The target is a flavodoxin domain-containing protein from Eubacteriales.

Target sequence: MEKTLVIYKSNTGFAEKYAKWLSEELNCDLLNYENRNTINWSDYEAVIYGGGIYAGSINGIDWLKSKLPELKNKKVVVYATGAMPADAPETKEAMEKNFTEAEAAQVKSFFLHSGLCYEKMAFKHKLMMKMFCKMLKTKNPQTYQILRLSFDHTSKEALKPLLAYINGNEQRG

Starting minibinder sequence: SEEEFEEFSKEAVDIIKDISPFILYIIRKLAAKNGDEDGEEIEKKAEKMNKEIKKEMMKKIKKLIKEEKKQ

The predicted pose of the binder on its target:
Amino acid sequence: MEKTLVIYKSNTGFAEKYAKWLSEELNCDLLNYENRNTINWSDYEAVIYGGGIYAGSINGIDWLKSKLPELKNKKVVVYATGAMPADAPETKEAMEKNFTEAEAAQVKSFFLHSGLCYEKMAFKHKLMMKMFCKMLKTKNPQTYQILRLSFDHTSKEALKPLLAYINGNEQRG
Amino acid sequence: SEEEFEEFSKEAVDIIKDISPFILYIIRKLAAKNGDEDGEEIEKKAEKMNKEIKKEMMKKIKKLIKEEKKQ
Repeated sequence: MEKTLVIYKSNTGFAEKYAKWLSEELNCDLLNYENRNTINWSDYEAVIYGGGIYAGSINGIDWLKSKLPELKNKKVVVYATGAMPADAPETKEAMEKNFTEAEAAQVKSFFLHSGLCYEKMAFKHKLMMKMFCKMLKTKNPQTYQILRLSFDHTSKEALKPLLAYINGNEQRG
Repeated sequence: SEEEFEEFSKEAVDIIKDISPFILYIIRKLAAKNGDEDGEEIEKKAEKMNKEIKKEMMKKIKKLIKEEKKQ
């Protein structure tokens, strides 16, 4: 196996979709967050953790942070998937809030534009999202138009900076 | 039931938290296109909208739970 591990925590499939693309491109091991306790860290030189971002918090990130002492001699990458445009100031702010300065010195993070998939939402979440969208229709029609239907803005192009970093070509820092 | 209400209410609050930056982003983008609104007024408008949506969602959750009991 390649010396890279990709771990993902995905509720509606977008973080998983990016993880599968990464594993194909890097020819590396791929692991669902549910199996995180089976990892032997000595097998890997690089670790990529991916999760959806909800209310500013990357899913499962506290677990990854708890493992950082074991990872200090390795490349550690985090990606977050979210429906907001990647270039929005609010996206940058949310990403920065997930890490202390010390953690940001050890972890290279990326935001990967994704979308909404109502079809894969858990029942409770889907019901509340649809209720929320009905209220947006009159109060904020432009946001309603964006959120009313499932959409998928994932792209392999979004992975290029992450792949460049893993391969050692970019991002001095 | 009260457990069901709490579960749906928590989910609604989490969705409002998750989407609030989206709403603010859109309002700011429209204001920047027009060149007129100040940032404090934009934030107050977004906050008021979020409070109104939360209130209406809680009311609808209560109604939804009542309808399930009738079936």

All structures and effects on binding described here were computed rather than measured, and may be mistaken.

The first design put arginine in place of the binder's Lys17 and methionine in place of its Tyr25, and was predicted to destabilize the complex severely relative to the starting sequence, which remained the incumbent. Arginine kept lysine's contact with the target's Ala55. Methionine still reached the target's Met84 and Pro85 but lost Ala88, suggesting that a broad ring covered this patch better.

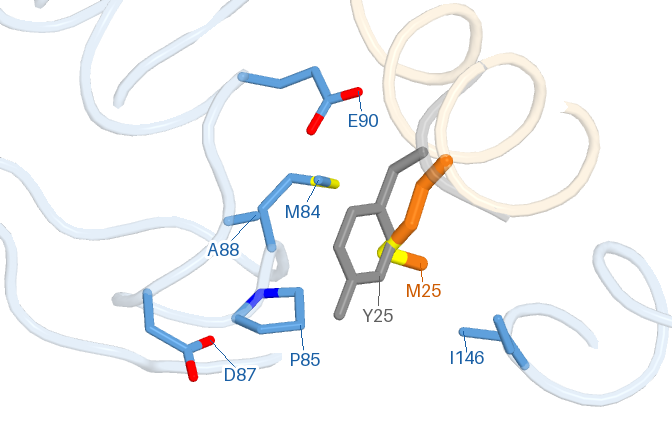
Methionine in place of binder Tyr25 near target Met84, Pro85 and Ala88, with the old side chain gray, the new one orange and target residues blue. The close-ups each come from a single predicted structure, whose polar contacts are dashed; the discussion ignores those that don't recur across predictions.

Glutamine in place of Glu11, with methionine in place of Leu24, was predicted to be highly damaging. Glutamate had lain against the target's Lys124, His125 and Met128 and hydrogen-bonded to His125; the uncharged glutamine only grazed Lys124. Position 24 stayed at the fringe of the target's Glu90, making position 11 the likelier cause.

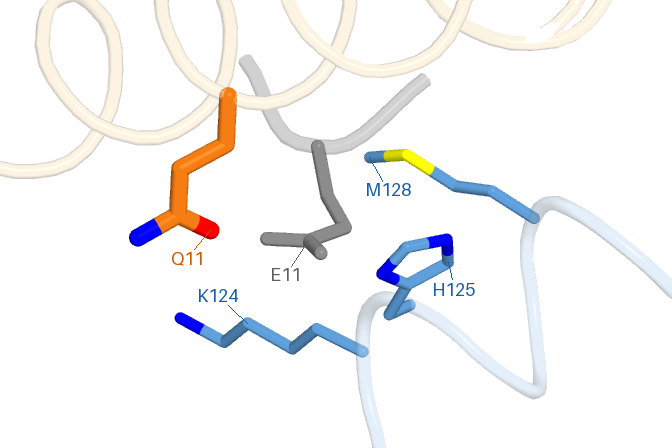
Glutamine in place of Glu11, beside target Lys124, His125 and Met128.

With tyrosine in place of Pro21 and valine in place of Lys60, the prediction was a strongly destabilized complex. Tyrosine retained the target's Glu90 but lost Met84. On the binder's second helix, the shorter valine kept the target's Met131 and traded Met135 for Phe132. Either change could have been responsible.

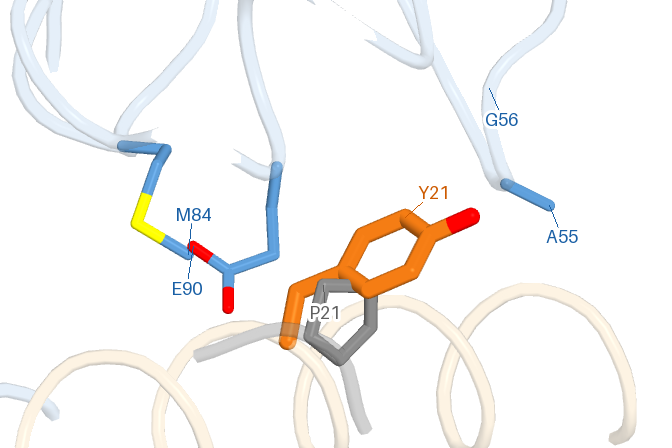
Tyrosine in place of Pro21, near target Met84 and Glu90.

Lysine in place of Pro21 and glutamine in place of Leu30 were predicted to be tolerated, and the incumbent stood. Lysine also lost the target's Met84 while staying against Glu90, so that loss alone need not be costly. Glutamine replaced leucine's packing against the target's Gln142 with a hydrogen bond, a reasonable match for a polar neighbor.

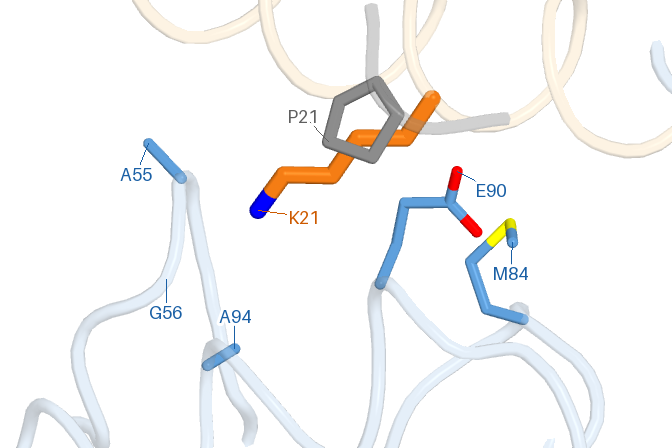
Lysine in place of Pro21, near target Met84 and Glu90.

The next design combined glutamine in place of Glu11 with lysine in place of Ala12, and was predicted to be severely damaging. It could not be placed reliably on the target, so its contacts were unknown. Alanine had sat just within reach of the target's Met128, where a long, charged side chain may have fitted poorly.

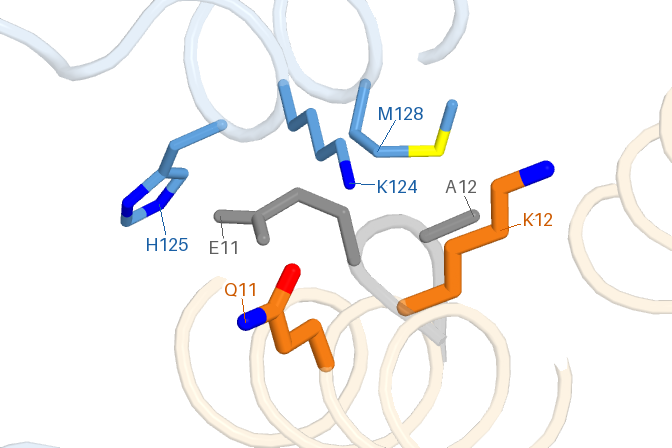
Glutamine in place of Glu11 and lysine in place of Ala12, with target Lys124, His125 and Met128.

Lysine in place of Glu7, together with alanine in place of Lys60, was predicted to destabilize the complex. Glutamate had rested against the target's Lys124, whereas lysine found no lasting partner, perhaps through charge repulsion. Alanine kept the target's Met135 but no longer reached Met131.

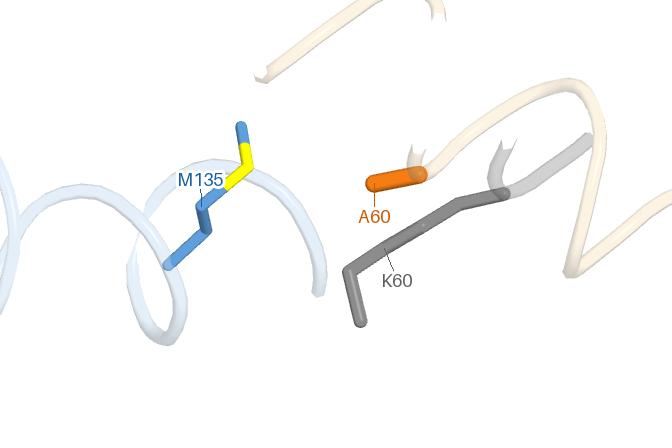
Alanine in place of Lys60 beside target Met135, with the old binder laid onto the new pose.

Tyrosine in place of both Lys17 and Leu30 was predicted to be very damaging. The original residues had touched the target's Ala55 and Gln142, respectively. No dependable binding arrangement emerged for the new design, leaving the cause unexplained.

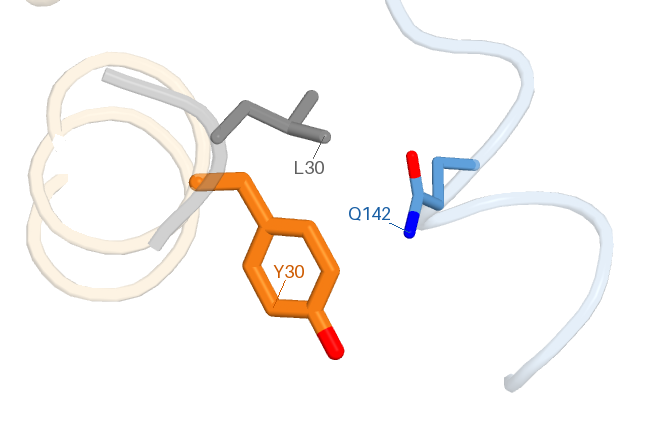
Tyrosine in place of Leu30 near target Gln142, with the variant laid onto the earlier design's pose.

Histidine in place of Leu24 and tryptophan in place of Glu52 were predicted to leave stability about unchanged, and were not kept. Histidine turned a marginal contact with the target's Glu90 into packing and a hydrogen bond. Tryptophan gave up a salt bridge to the target's Lys139 but lay against that residue and Met135. Gains and losses may have balanced.

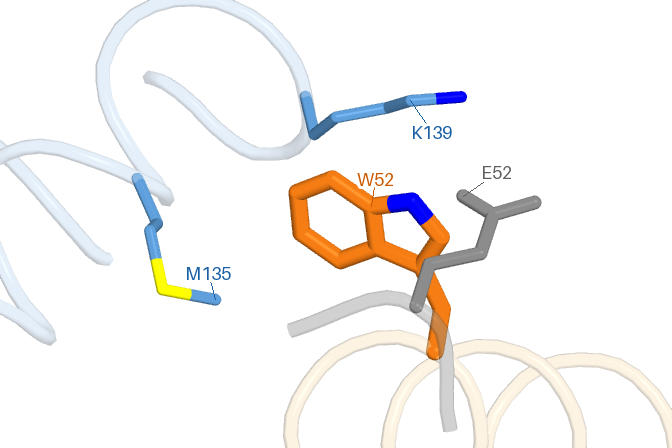
Tryptophan in place of Glu52, beside target Met135 and Lys139.

A design with proline in place of Glu11 and histidine in place of Ile26 was predicted to be tolerated, without displacing the incumbent. Proline lost glutamate's contacts, apart from brushing the target's Met128. Histidine left the target's Ile146 to touch Gln142 and hydrogen-bond to Thr143. That bond may have compensated, but the result showed that Glu11 was not indispensable.

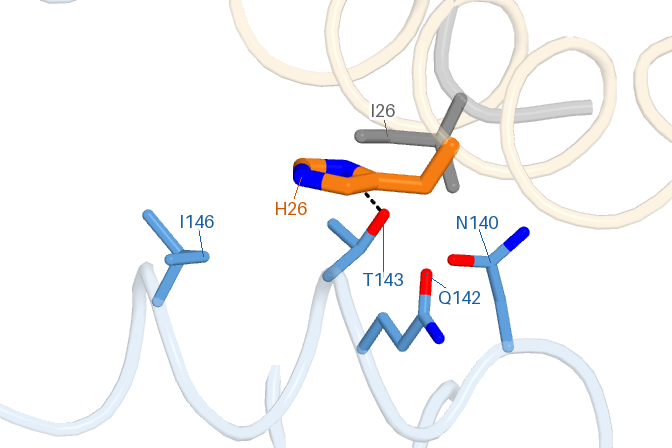
Histidine in place of Ile26, among target Gln142, Thr143 and Ile146.

Valine in place of Ile15 and histidine in place of Ile16 were predicted to stabilize the complex, and this design became the incumbent. Valine preserved contact with the target's His125, Met128, Met129 and Phe132, and histidine likewise kept Phe132. Nearby, the binder's Asp18 gained a hydrogen bond to the backbone of the target's Gly56. The smaller valine may have let the helix settle more closely, though neither change was tested alone.

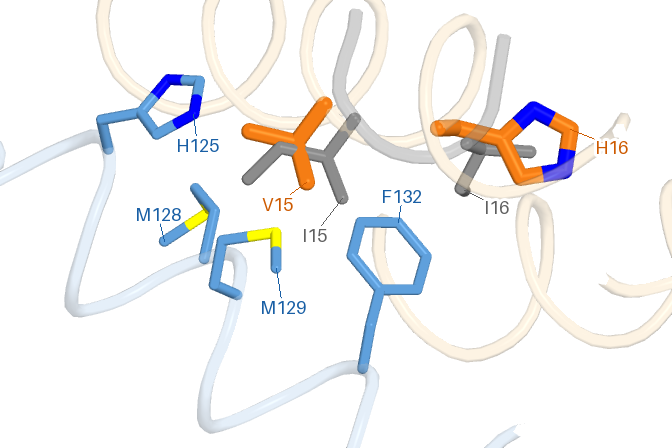
Valine in place of Ile15 and histidine in place of Ile16, against target His125, Met128, Met129 and Phe132.

On this new background, leucine in place of Phe22 and lysine in place of Arg28 were predicted to be tolerated, but were not adopted. Leucine held the target's Ala83, Met84 and Leu147 while losing Ile146. Lysine kept the salt bridge to the target's Glu90 but not that to Glu93. Preserving hydrophobicity and charge apparently sufficed.

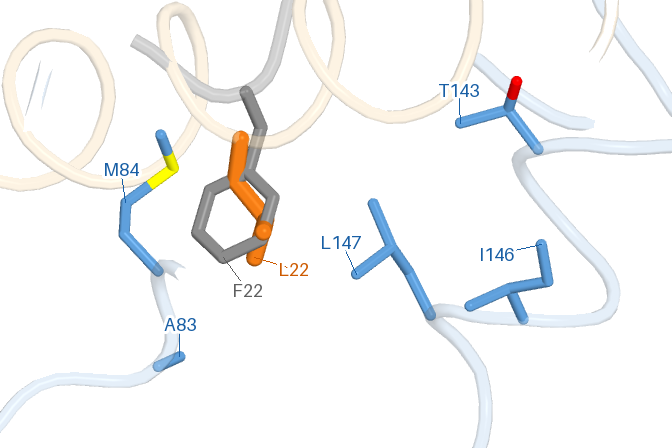
Leucine in place of Phe22, among target Ala83, Met84, Ile146 and Leu147.

Asparagine in place of Asp18, paired with valine in place of Ile23, was predicted to be advantageous, and both joined the incumbent. Asparagine kept the packing against the target's Tyr54 and Ala55 and the hydrogen bond to Ala55's backbone, losing that to Gly56. Valine added the target's Phe132 and Thr143 to isoleucine's contact with Leu136. A snugger fit or the removal of a charge near the backbone could have explained the gain.

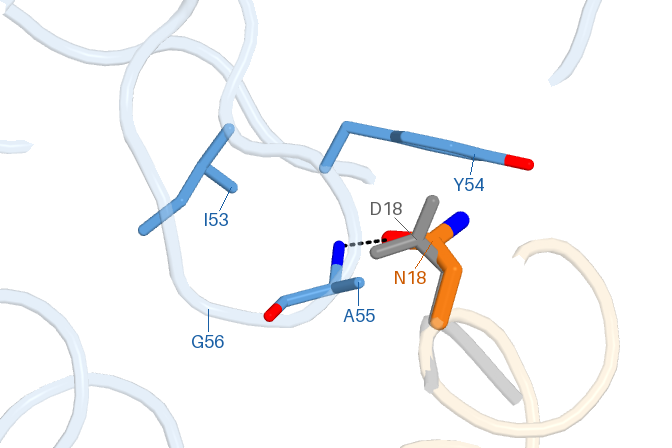
Asparagine in place of Asp18, beside target Tyr54, Ala55 and Gly56.

Threonine in place of Ile26 and glycine in place of Met57 had little predicted effect on stability, so the incumbent remained. Threonine gave up the target's Ile146 and Leu147 but hydrogen-bonded to Asn140 and Thr143. Glycine forfeited most of methionine's packing against the target's Met128, Met131, Phe132 and Met135. The new polar bonds possibly offset that loss.

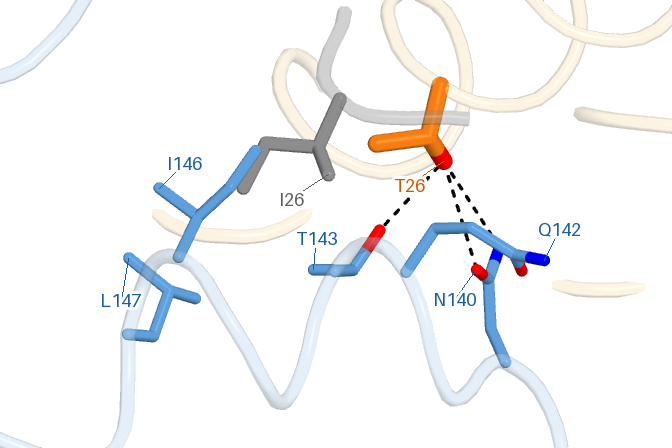
Threonine in place of Ile26, near target Asn140, Thr143, Ile146 and Leu147.

Leucine in place of Phe8, with methionine in place of Glu11, was predicted to destabilize the complex greatly. Phenylalanine had covered the target's Lys124 and Leu127, but leucine made no persistent contact. Methionine touched those same residues while abandoning the target's His125 and Met128. This end of the helix thus lost both an aromatic contact and a hydrogen bond.

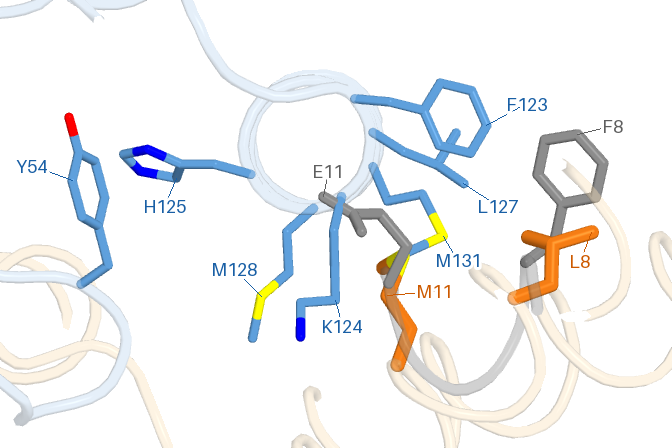
Leucine in place of Phe8 and methionine in place of Glu11, near target Lys124, His125, Leu127 and Met128.

The design carrying leucine in place of Val15 and isoleucine in place of Glu52 was predicted to be strongly damaging. Leucine kept valine's partners, yet the binder's Glu11 lost its hold on the target's Lys124 and His125, perhaps displaced by the differently shaped neighbor. Isoleucine touched the target's Lys139 without a salt bridge, and lacked the reach to Met135 that tryptophan had shown.

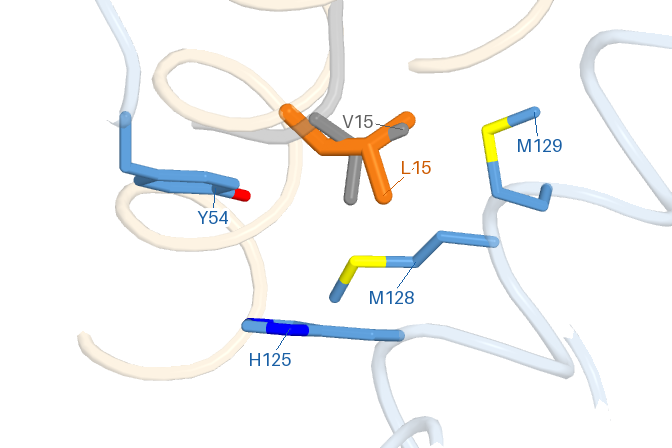
Leucine in place of Val15, beside target Tyr54, His125, Met128 and Met129.

Methionine in place of Pro21 and glycine in place of Met57 were predicted to destabilize the complex. Methionine added the target's Met84 to proline's contact with Glu90, while glycine again largely vacated the target's methionine-rich patch. The binder's Val23 also lost the target's Phe132 and Leu136. Without threonine at position 26, the missing packing may have gone uncompensated.

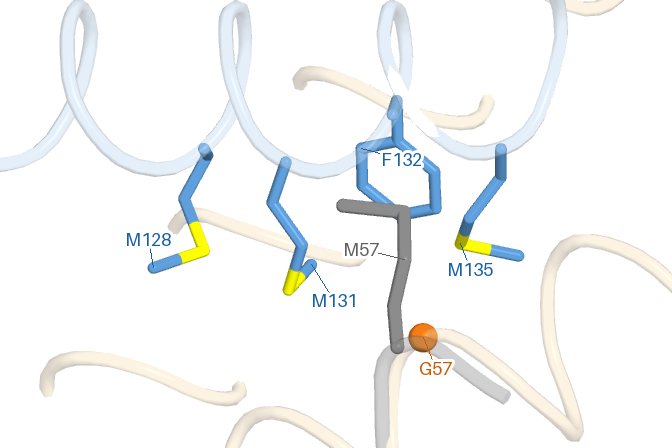
Glycine in place of Met57, facing target Met128, Met131, Phe132 and Met135.

Tyrosine in place of Lys17, alongside serine in place of Leu24, was predicted to be damaging. Tyrosine still touched the target's Ala55, and serine lost only a faint contact with the target's Glu90. These local differences explained little, although the binder's His16 also parted from the target's Phe132.

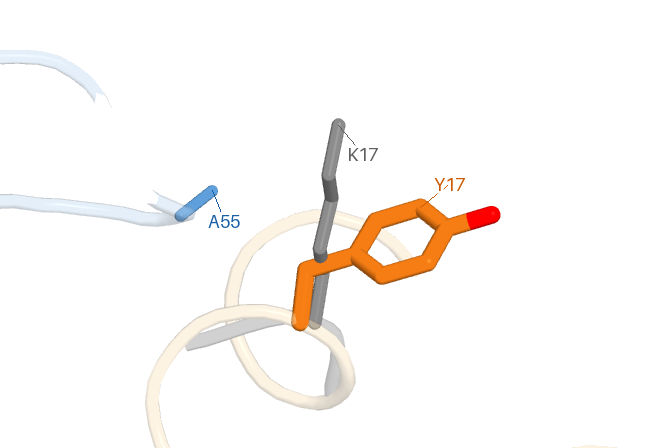
Tyrosine in place of Lys17, beside target Ala55.

The best design overall carried Val15, His16, Asn18 and Val23. It was predicted to form a far more stable complex than the starting binder, with a confidently modelled interface.

Final sequence: SEEEFEEFSKEAVDVHKNISPFVLYIIRKLAAKNGDEDGEEIEKKAEKMNKEIKKEMMKKIKKLIKEEKKQ

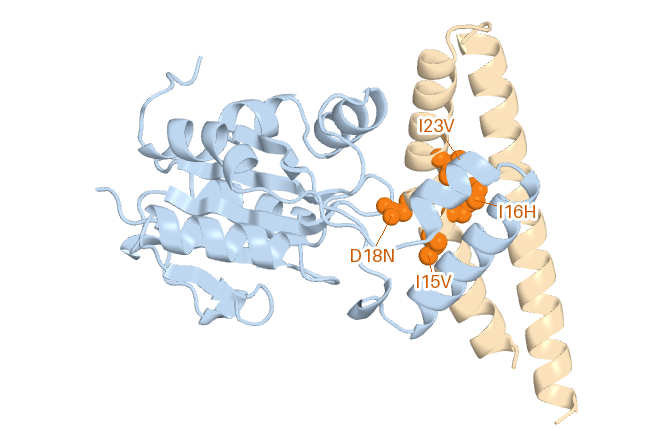
The final complex, with the target pale blue, the binder pale orange and side chains differing from the start as orange spheres.

The predictions favored a hydrophobic core against the target's Met128, Met129, Phe132, Leu136 and Leu147, supplied by compact valines at binder positions 15 and 23, Ile19, and phenylalanine or leucine at 22. From the second helix, Ile53, Met57 and Ile61 covered the target's surface from Met128 to Leu136. Histidine at 16 and asparagine at 18 accompanied the improvements, and the favored design retained aromatic rings at 8 and 25.

Around that core, the predictions favored complementary polar groups: binder Glu7 near the target's Lys124, Glu11 by His125, a positive residue at 28 for Glu90, and Glu52 and Glu56 for Lys139. Binder positions 26 and 30 accepted hydrogen-bonding side chains. Designs fared worse when they replaced the binder's Lys17, shortened Lys60, reversed the charge at 7, put leucine at 15, or put glutamine or methionine at 11. Because changes always came in pairs, each of these preferences remained an inference.